Side-chain substitutions in a nanobody against an HPt domain-containing protein

The target was an HPt domain-containing protein from Desulfovibrionaceae, with this sequence: MLRDISRRYFADEFELNEPDVEELIQEALTTLAKGIEKLEQCFDQGHEAAELKEIAHALKGNLLNMGLPDQAQKALDVEDELEQDRELARSHFLALKRELENF

The starting nanobody, numbered sequentially along its chain, was: QVQLQESGGGLVQAGGSLRLSCAASGITLSNYNVAWYRQTPGKQRERIAIIRKDGDISYVDSVKGRFTISRDDAKNTMYLQMNSLIPEDTAVYYCNLLSSGEYSFFLFWGRGTQVTVSS

Modelled complex:
């Protein structure tokens, strides 16, 4: 479902052929997976909020560039919550991660 | 903000040569995969040449041996040397940057430059 949305975004926004769309999707997915894994590790290891915010900010940008603005907003929510309520931010991050696992 | 500006396009006779330039501002080219795409009316964009960040260069078969992609990091500019042009090379040519950074995915396009090859 999210994969089809992102594929259509790349194909429509840039008028790319199918092989080039598939290559871009794979690059985007690889980058997204690294960011998710790193943010989870940093939460689990108790890293500082500033470091977590940097990774959440990068996730937001990646999701926007994949044509997934609803998911990007969720990453922004995590970024905004980190200084105020780390446990809420972690809960919202894990929900976003689960949503993206079925990409 | 990131800007890519192509230049060097125009009208050329079959068998001739052109050199396209893509000047970048707001970023450092050496941090990106850099590529040239082309598009004819009514068709989708086709990537014809790429220099990957690791230095790997590849071309589609239709331009191998005739086109050469290069970049000059000191000038923050990439190039496409096009030799032995044929009418089928007529298209709008776009430069493209792709970030493949650890956590960052960015895709930037130039505005395009027209190349017209007459017989």

All structures and changes in binding described here were predicted by computation, and none was checked by measurement.

The first step made three substitutions in the binder's CDR3 loop, S100Q, F105Q and L107I, and the modelled interface deteriorated. Phe105 had rested against the target's Phe10, Glu27, Ala28, Thr31 and Asn65, and Leu107 against its Phe10, Phe14 and Leu24. The variant could not be placed reliably, so its contacts were unknown. Putting a polar amide in that partly hydrophobic site was a plausible cause, though the substitutions were not separated.

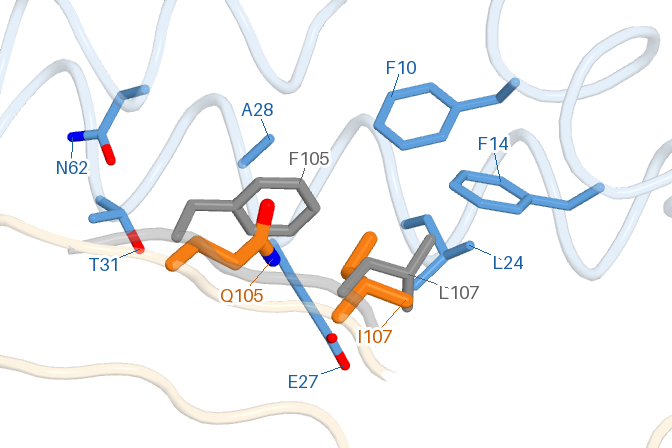
F105Q and L107I near target Phe10, Phe14, Leu24, Ala28 and Thr31, with old side chains gray, new ones orange and target residues blue. These views use one predicted model apiece and draw its polar contacts as dashes; the text follows the consensus of the predictions, so the two can differ.

Step two, N31D with Y103L, left the modelled interface about the same. Binder position 31, in CDR1, had no lasting contact either way. In CDR3, Tyr103 had lain against the target's Lys34, Gly35 and Lys38. Leucine kept only Lys38 among these but preserved the backbone hydrogen bond to target Asn62, which suggested that the ring was dispensable.

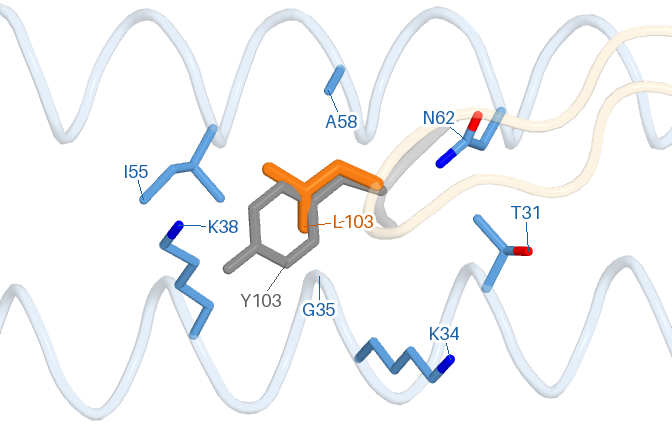
Y103L with target Lys34, Gly35, Lys38 and Asn62.

With S104N, F105K and F106L, step three was far less likely to bind, by the model. The binder's Ser104 and Phe106 had only grazed the target, whereas Phe105 had been extensively engaged. No dependable pose emerged. A charged lysine would be a poor match for the target's Phe10 and Ala28, so suspicion fell on position 105, without proof.

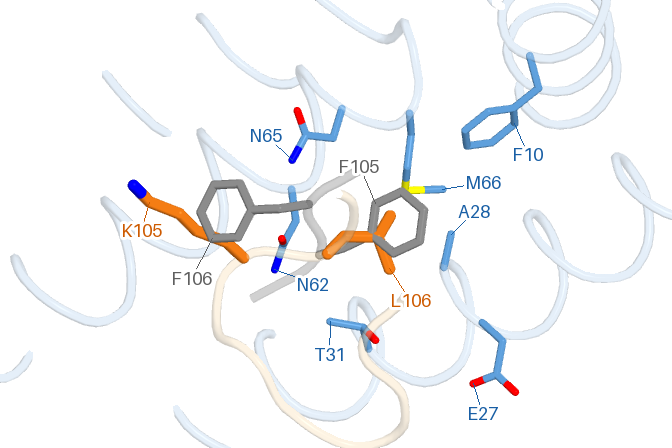
F105K and F106L with target Phe10, Glu27, Ala28, Thr31 and Asn65.

Step four paired Y103L with S104R, and the modelled interface was essentially unchanged. Leu103 again held on to target Lys38 and Asn62. Where the binder's Ser104 had brushed target Thr31 and Asn62, the longer arginine reached Ala58, a new contact that brought no net gain in this pairing.

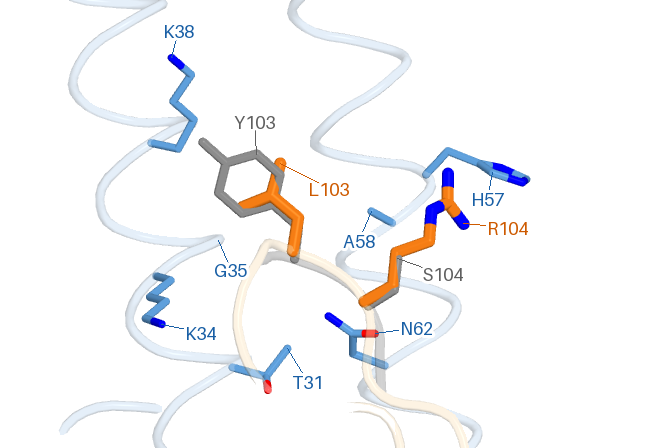
Y103L and S104R with target Lys34, Lys38, Ala58 and Asn62.

R52F and G101N, in step five, gave a design about as likely to bind, by the model. Arg52 in CDR2 had formed a salt bridge with target Glu23, which phenylalanine could not replace, and the binder's Arg47 lost its backbone hydrogen bond to target Asp20. Position 101 still skimmed target Thr31, while the binder's Tyr103 traded Lys34 for Ile55. Perhaps the lost bridge mattered little because Arg47 also paired with Glu23.

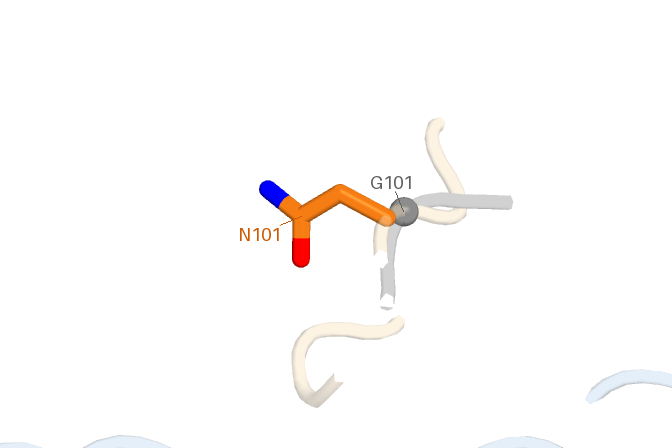
G101N, with no target residue near enough to draw.

Step six made F105V alone, and the modelled interface deteriorated. Valine kept the backbone hydrogen bonds to target Asn62 and Asn65 and still touched Ala28 and Thr31, but its side chain no longer lay against Phe10, Glu27 or Asn65. Here the cost could be assigned to one position. Hydrophobic character was apparently not enough, and the site seemed to need the reach and broad face of the ring.

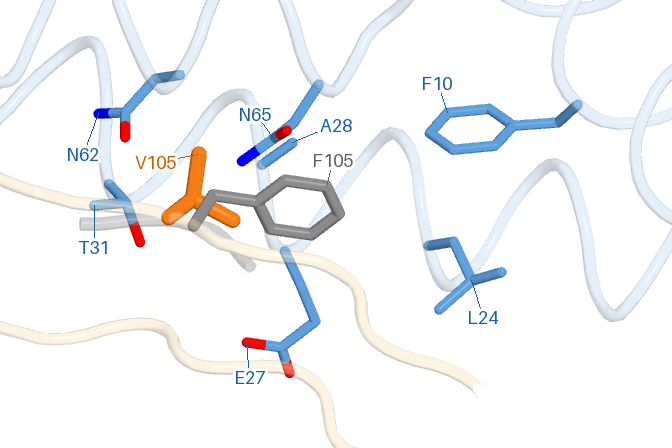
F105V with target Phe10, Glu27, Ala28, Thr31, Asn62 and Asn65.

In step seven, S30G joined Y103L and S104R, and the modelled interface improved, making this the best design so far. Leu103 now leaned on target Lys34 and kept its backbone bond to Asn62. Arg104 met target Ala58, and Phe105 added side-chain contact with Asn62. Only S30G distinguished this from step four, yet that CDR1 position had no stable contact before or after. Glycine may have helped indirectly, by letting the loops settle differently.

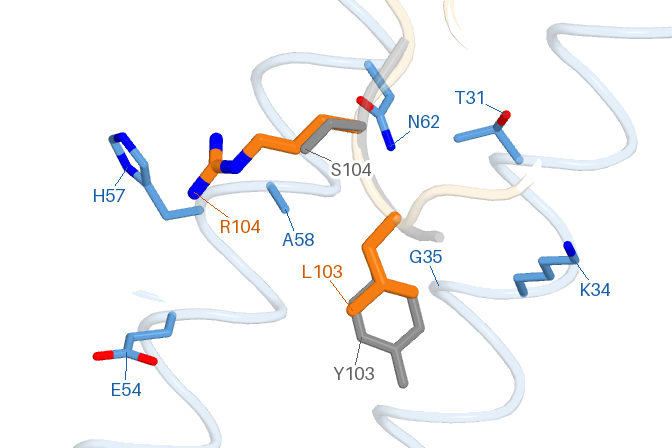
Y103L and S104R with target Lys34, Gly35, Ala58 and Asn62.

Building on that design, step eight introduced L98V and E102T in CDR3 and was more likely to bind, by the model. Both were carried forward. The smaller Val98 sat against target Leu24 and Glu27 just as leucine had, and Thr102, like the glutamate, only grazed Thr31 and Lys34. The contacts did not explain the gain, and neither substitution could be credited alone.

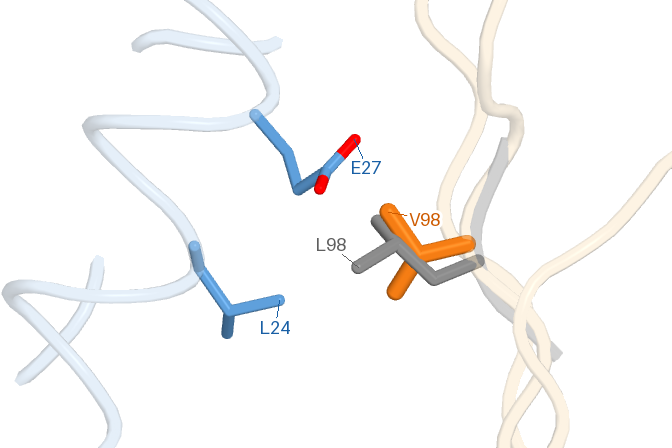
L98V with target Leu24 and Glu27.

Step nine brought G101H and L103N, and the modelled interface deteriorated sharply. Leu103 had been resting along target Lys34 and Lys38, whose long carbon chains can suit a nonpolar neighbour. Asparagine retained only the backbone bond to Asn62. His101 brushed Thr31 instead of Lys34, and the binder's Tyr37 and Leu107 parted from target Asp20 and Leu24, respectively. Lost packing at 103, added bulk at 101, or both could have been responsible.

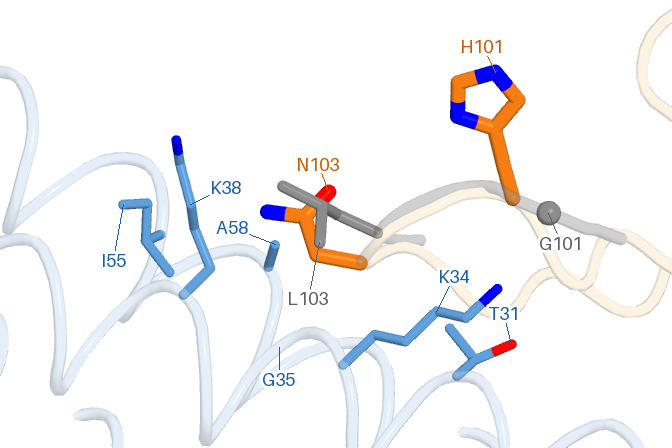
L103N and G101H with target Thr31, Lys34, Gly35 and Lys38.

V98D, S99F and L103K made step ten much less likely to bind, by the model, and left its pose uncertain. Judging from the old contacts, aspartate put a negative charge beside target Leu24 and Glu27, and lysine put a positive one beside Lys34 and Lys38. Both might be repelled. Phenylalanine also added bulk where Ser99 had only just reached Glu27.

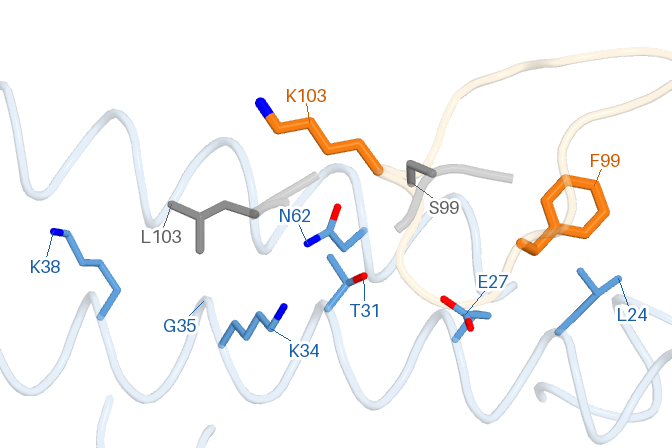
L103K and S99F, laid onto the earlier design's pose, with target Leu24, Glu27, Lys34 and Lys38.

Step eleven tested S99N by itself, and the modelled interface deteriorated. The serine's faint contact with target Glu27 disappeared. The binder's Ser100 came to lie against Glu27, but Tyr37 lost target Asp20 and Phe105 lost its side-chain contact with Asn62. Changes so far from the substitution suggested that position 99 helped to shape the loop.

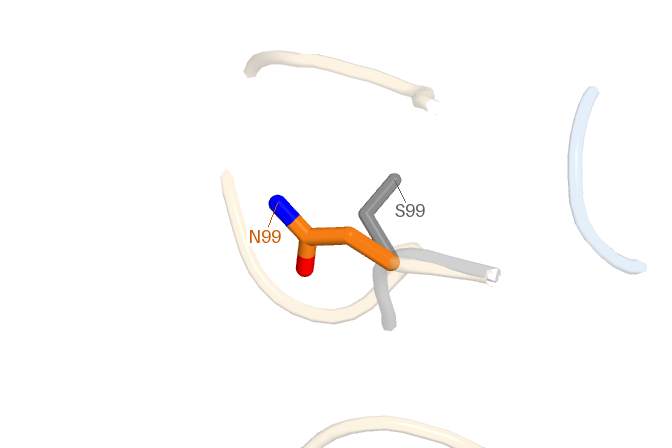
S99N, with no target residue within drawing range.

Step twelve combined N31D, T102E and F106L, and the modelled interface held roughly level. Binder position 31 remained out of steady contact, position 102 still skimmed target Thr31 and Lys34, and position 106 still skimmed Asn65. With so little altered at the surface, the substitutions could each have been neutral or could have offset one another.

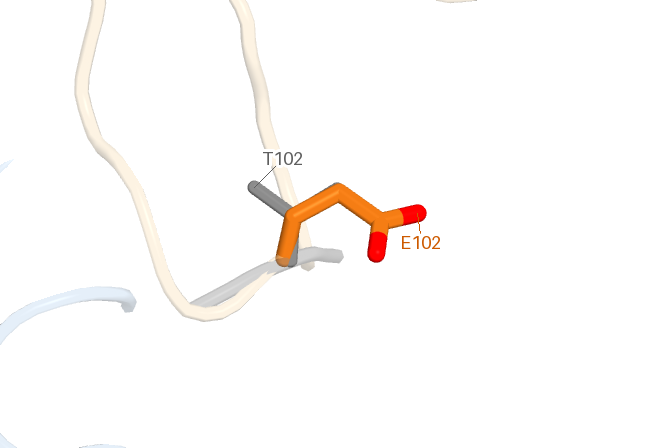
T102E, with no target residue close enough to show.

After S100Q and R104L in step thirteen, the modelled interface deteriorated badly. The binder's Ser100 had hydrogen-bonded to target Glu27, and the longer glutamine merely brushed it. Leu104 touched Ala58 as arginine had, but Tyr37 lost target Asp20, Leu103 lost Lys34, and Phe105 lost its side-chain contact with Asn62. The missing hydrogen bond was a reasonable suspect, although removing the arginine's charge might also have mattered.

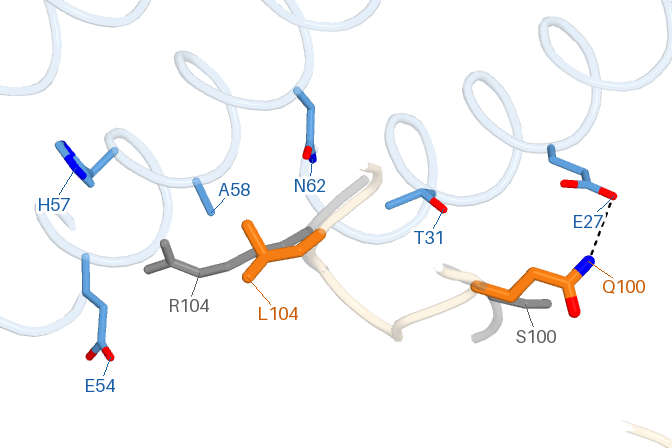
R104L and S100Q with target Glu27, Glu54, His57 and Ala58.

Step fourteen made F106L alone. The modelled interface improved, and this became the best design so far. Leucine grazed target Asn65 just as phenylalanine had, so the contacts offered no explanation. Since the same substitution had brought no net gain in step twelve, N31D, T102E or the pair had probably cancelled its benefit there.

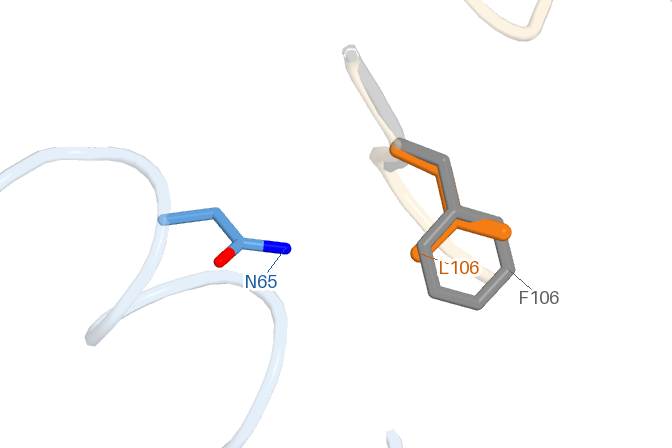
F106L with target Asn65.

S58N and G101E, in step fifteen, left the binder less likely to bind, by the model. Position 58 in CDR2 had no lasting contact in either form. Gly101 had lightly touched target Glu27 and Lys34, and glutamate touched neither steadily. The binder's Val98, Phe105 and Leu107 also lost side-chain contact with target Glu27, Asn62 and Leu24, respectively. An acid near Glu27 may have pushed the loop away.

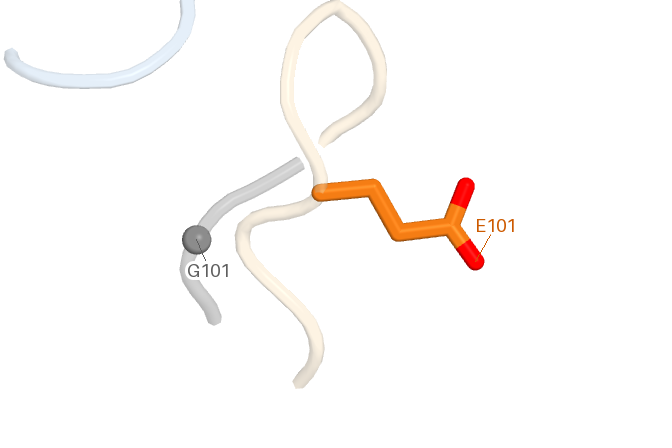
G101E, with the old binder laid onto the new pose and no target residue near enough to draw.

Step sixteen made D56G, G101E and T102E, and the modelled interface deteriorated. Position 56 in CDR2 had no steady contact, and Glu102 still skimmed target Thr31 and Lys34. Glu101 again came away from the target, and the losses at Val98, Phe105 and Leu107 recurred, although Leu103 gained target Ile55. The repetition pointed toward G101E without isolating it.

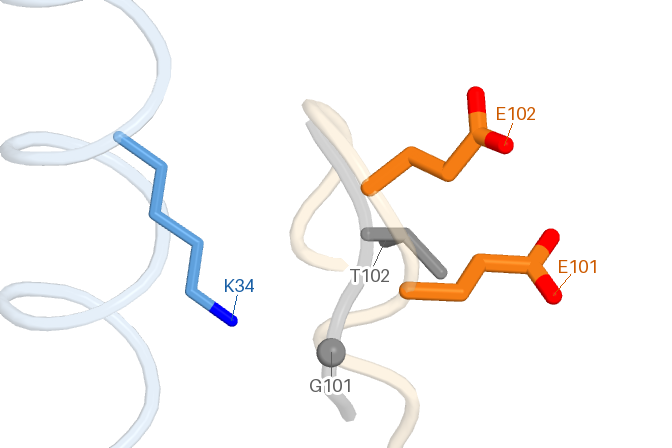
T102E and G101E with target Lys34.

Step seventeen changed CDR1 and CDR2 with Y32K, D56G and S58N, and the result was less likely to bind, by the model. None of these positions contacted the target consistently, before or after. Even so, the binder's Val98 lost target Leu24 and Glu27, and Phe105 lost its side-chain contact with Asn62. Residues outside the interface may have been supporting CDR3.

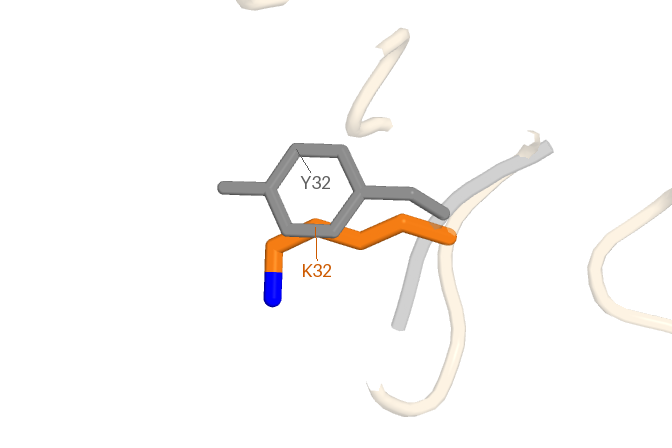
Y32K, with no target residue close enough to draw.

With D56G and S99N in step eighteen, the modelled interface deteriorated. Position 56 again lacked steady contact. As in step eleven, Asn99 lost touch with target Glu27 while Ser100 moved against it. Val98, Phe105 and Leu107 lost side-chain contact with target Glu27, Asn62 and Leu24, respectively. S99N had already been unfavorable alone, so it could account for the decline.

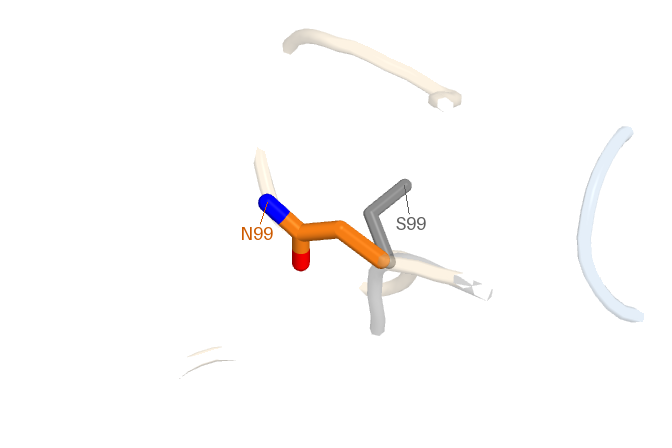
S99N, with no target residue near enough to show.

The best design overall came from step fourteen and carried S30G, L98V, E102T, Y103L, S104R and F106L. It was far more likely to bind than the start, by the model, and its interface was predicted with confidence. Its sequence was: QVQLQESGGGLVQAGGSLRLSCAASGITLGNYNVAWYRQTPGKQRERIAIIRKDGDISYVDSVKGRFTISRDDAKNTMYLQMNSLIPEDTAVYYCNLVSSGTLRFLLFWGRGTQVTVSS

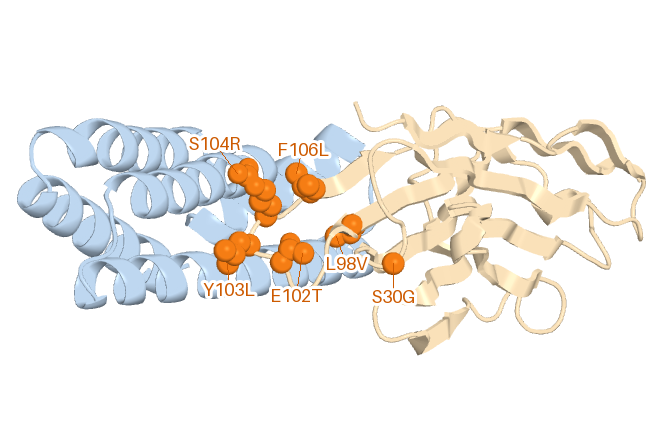
The whole final complex, with the target pale blue, the binder pale orange and side chains that differ from the start as orange spheres.

For this target, the predictions favored a hydrophobic CDR3 surface centred on a large ring. The binder's Phe105 covered target Phe10, Glu27, Ala28 and Thr31, and its backbone hydrogen-bonded to Asn62 and Asn65. Around it, aliphatic side chains suited the target's helices: Val98 against Leu24 and Glu27, Leu103 against Lys34, and Leu107 against Phe14 and Leu24. Small residues were favored from 99 to 101, with Ser100 hydrogen-bonding to Glu27. Leucine was preferred to phenylalanine at 106, and Gly30, Thr102 and Arg104 belonged to favorable combinations.

The framework supplied the other part of the predicted interface and was never varied. The binder's Tyr37, Gln44 and Trp109 gathered around target Leu16, Gln39 and the Arg45 backbone hydrogen-bonded to Glu15, and Arg47 formed a salt bridge with Glu23. A further bridge from Arg52 in CDR2 appeared dispensable.

The predictions argued most directly against shrinking Phe105 to valine or replacing Ser99 with asparagine. Less certainly, because the substitutions came in groups, they disfavored polar or charged residues at 103 and 105, acids at 98 and 101 near target Glu27, and glutamine at 100. They also suggested caution with CDR1 and CDR2 residues that did not touch the target but may have held CDR3 in place.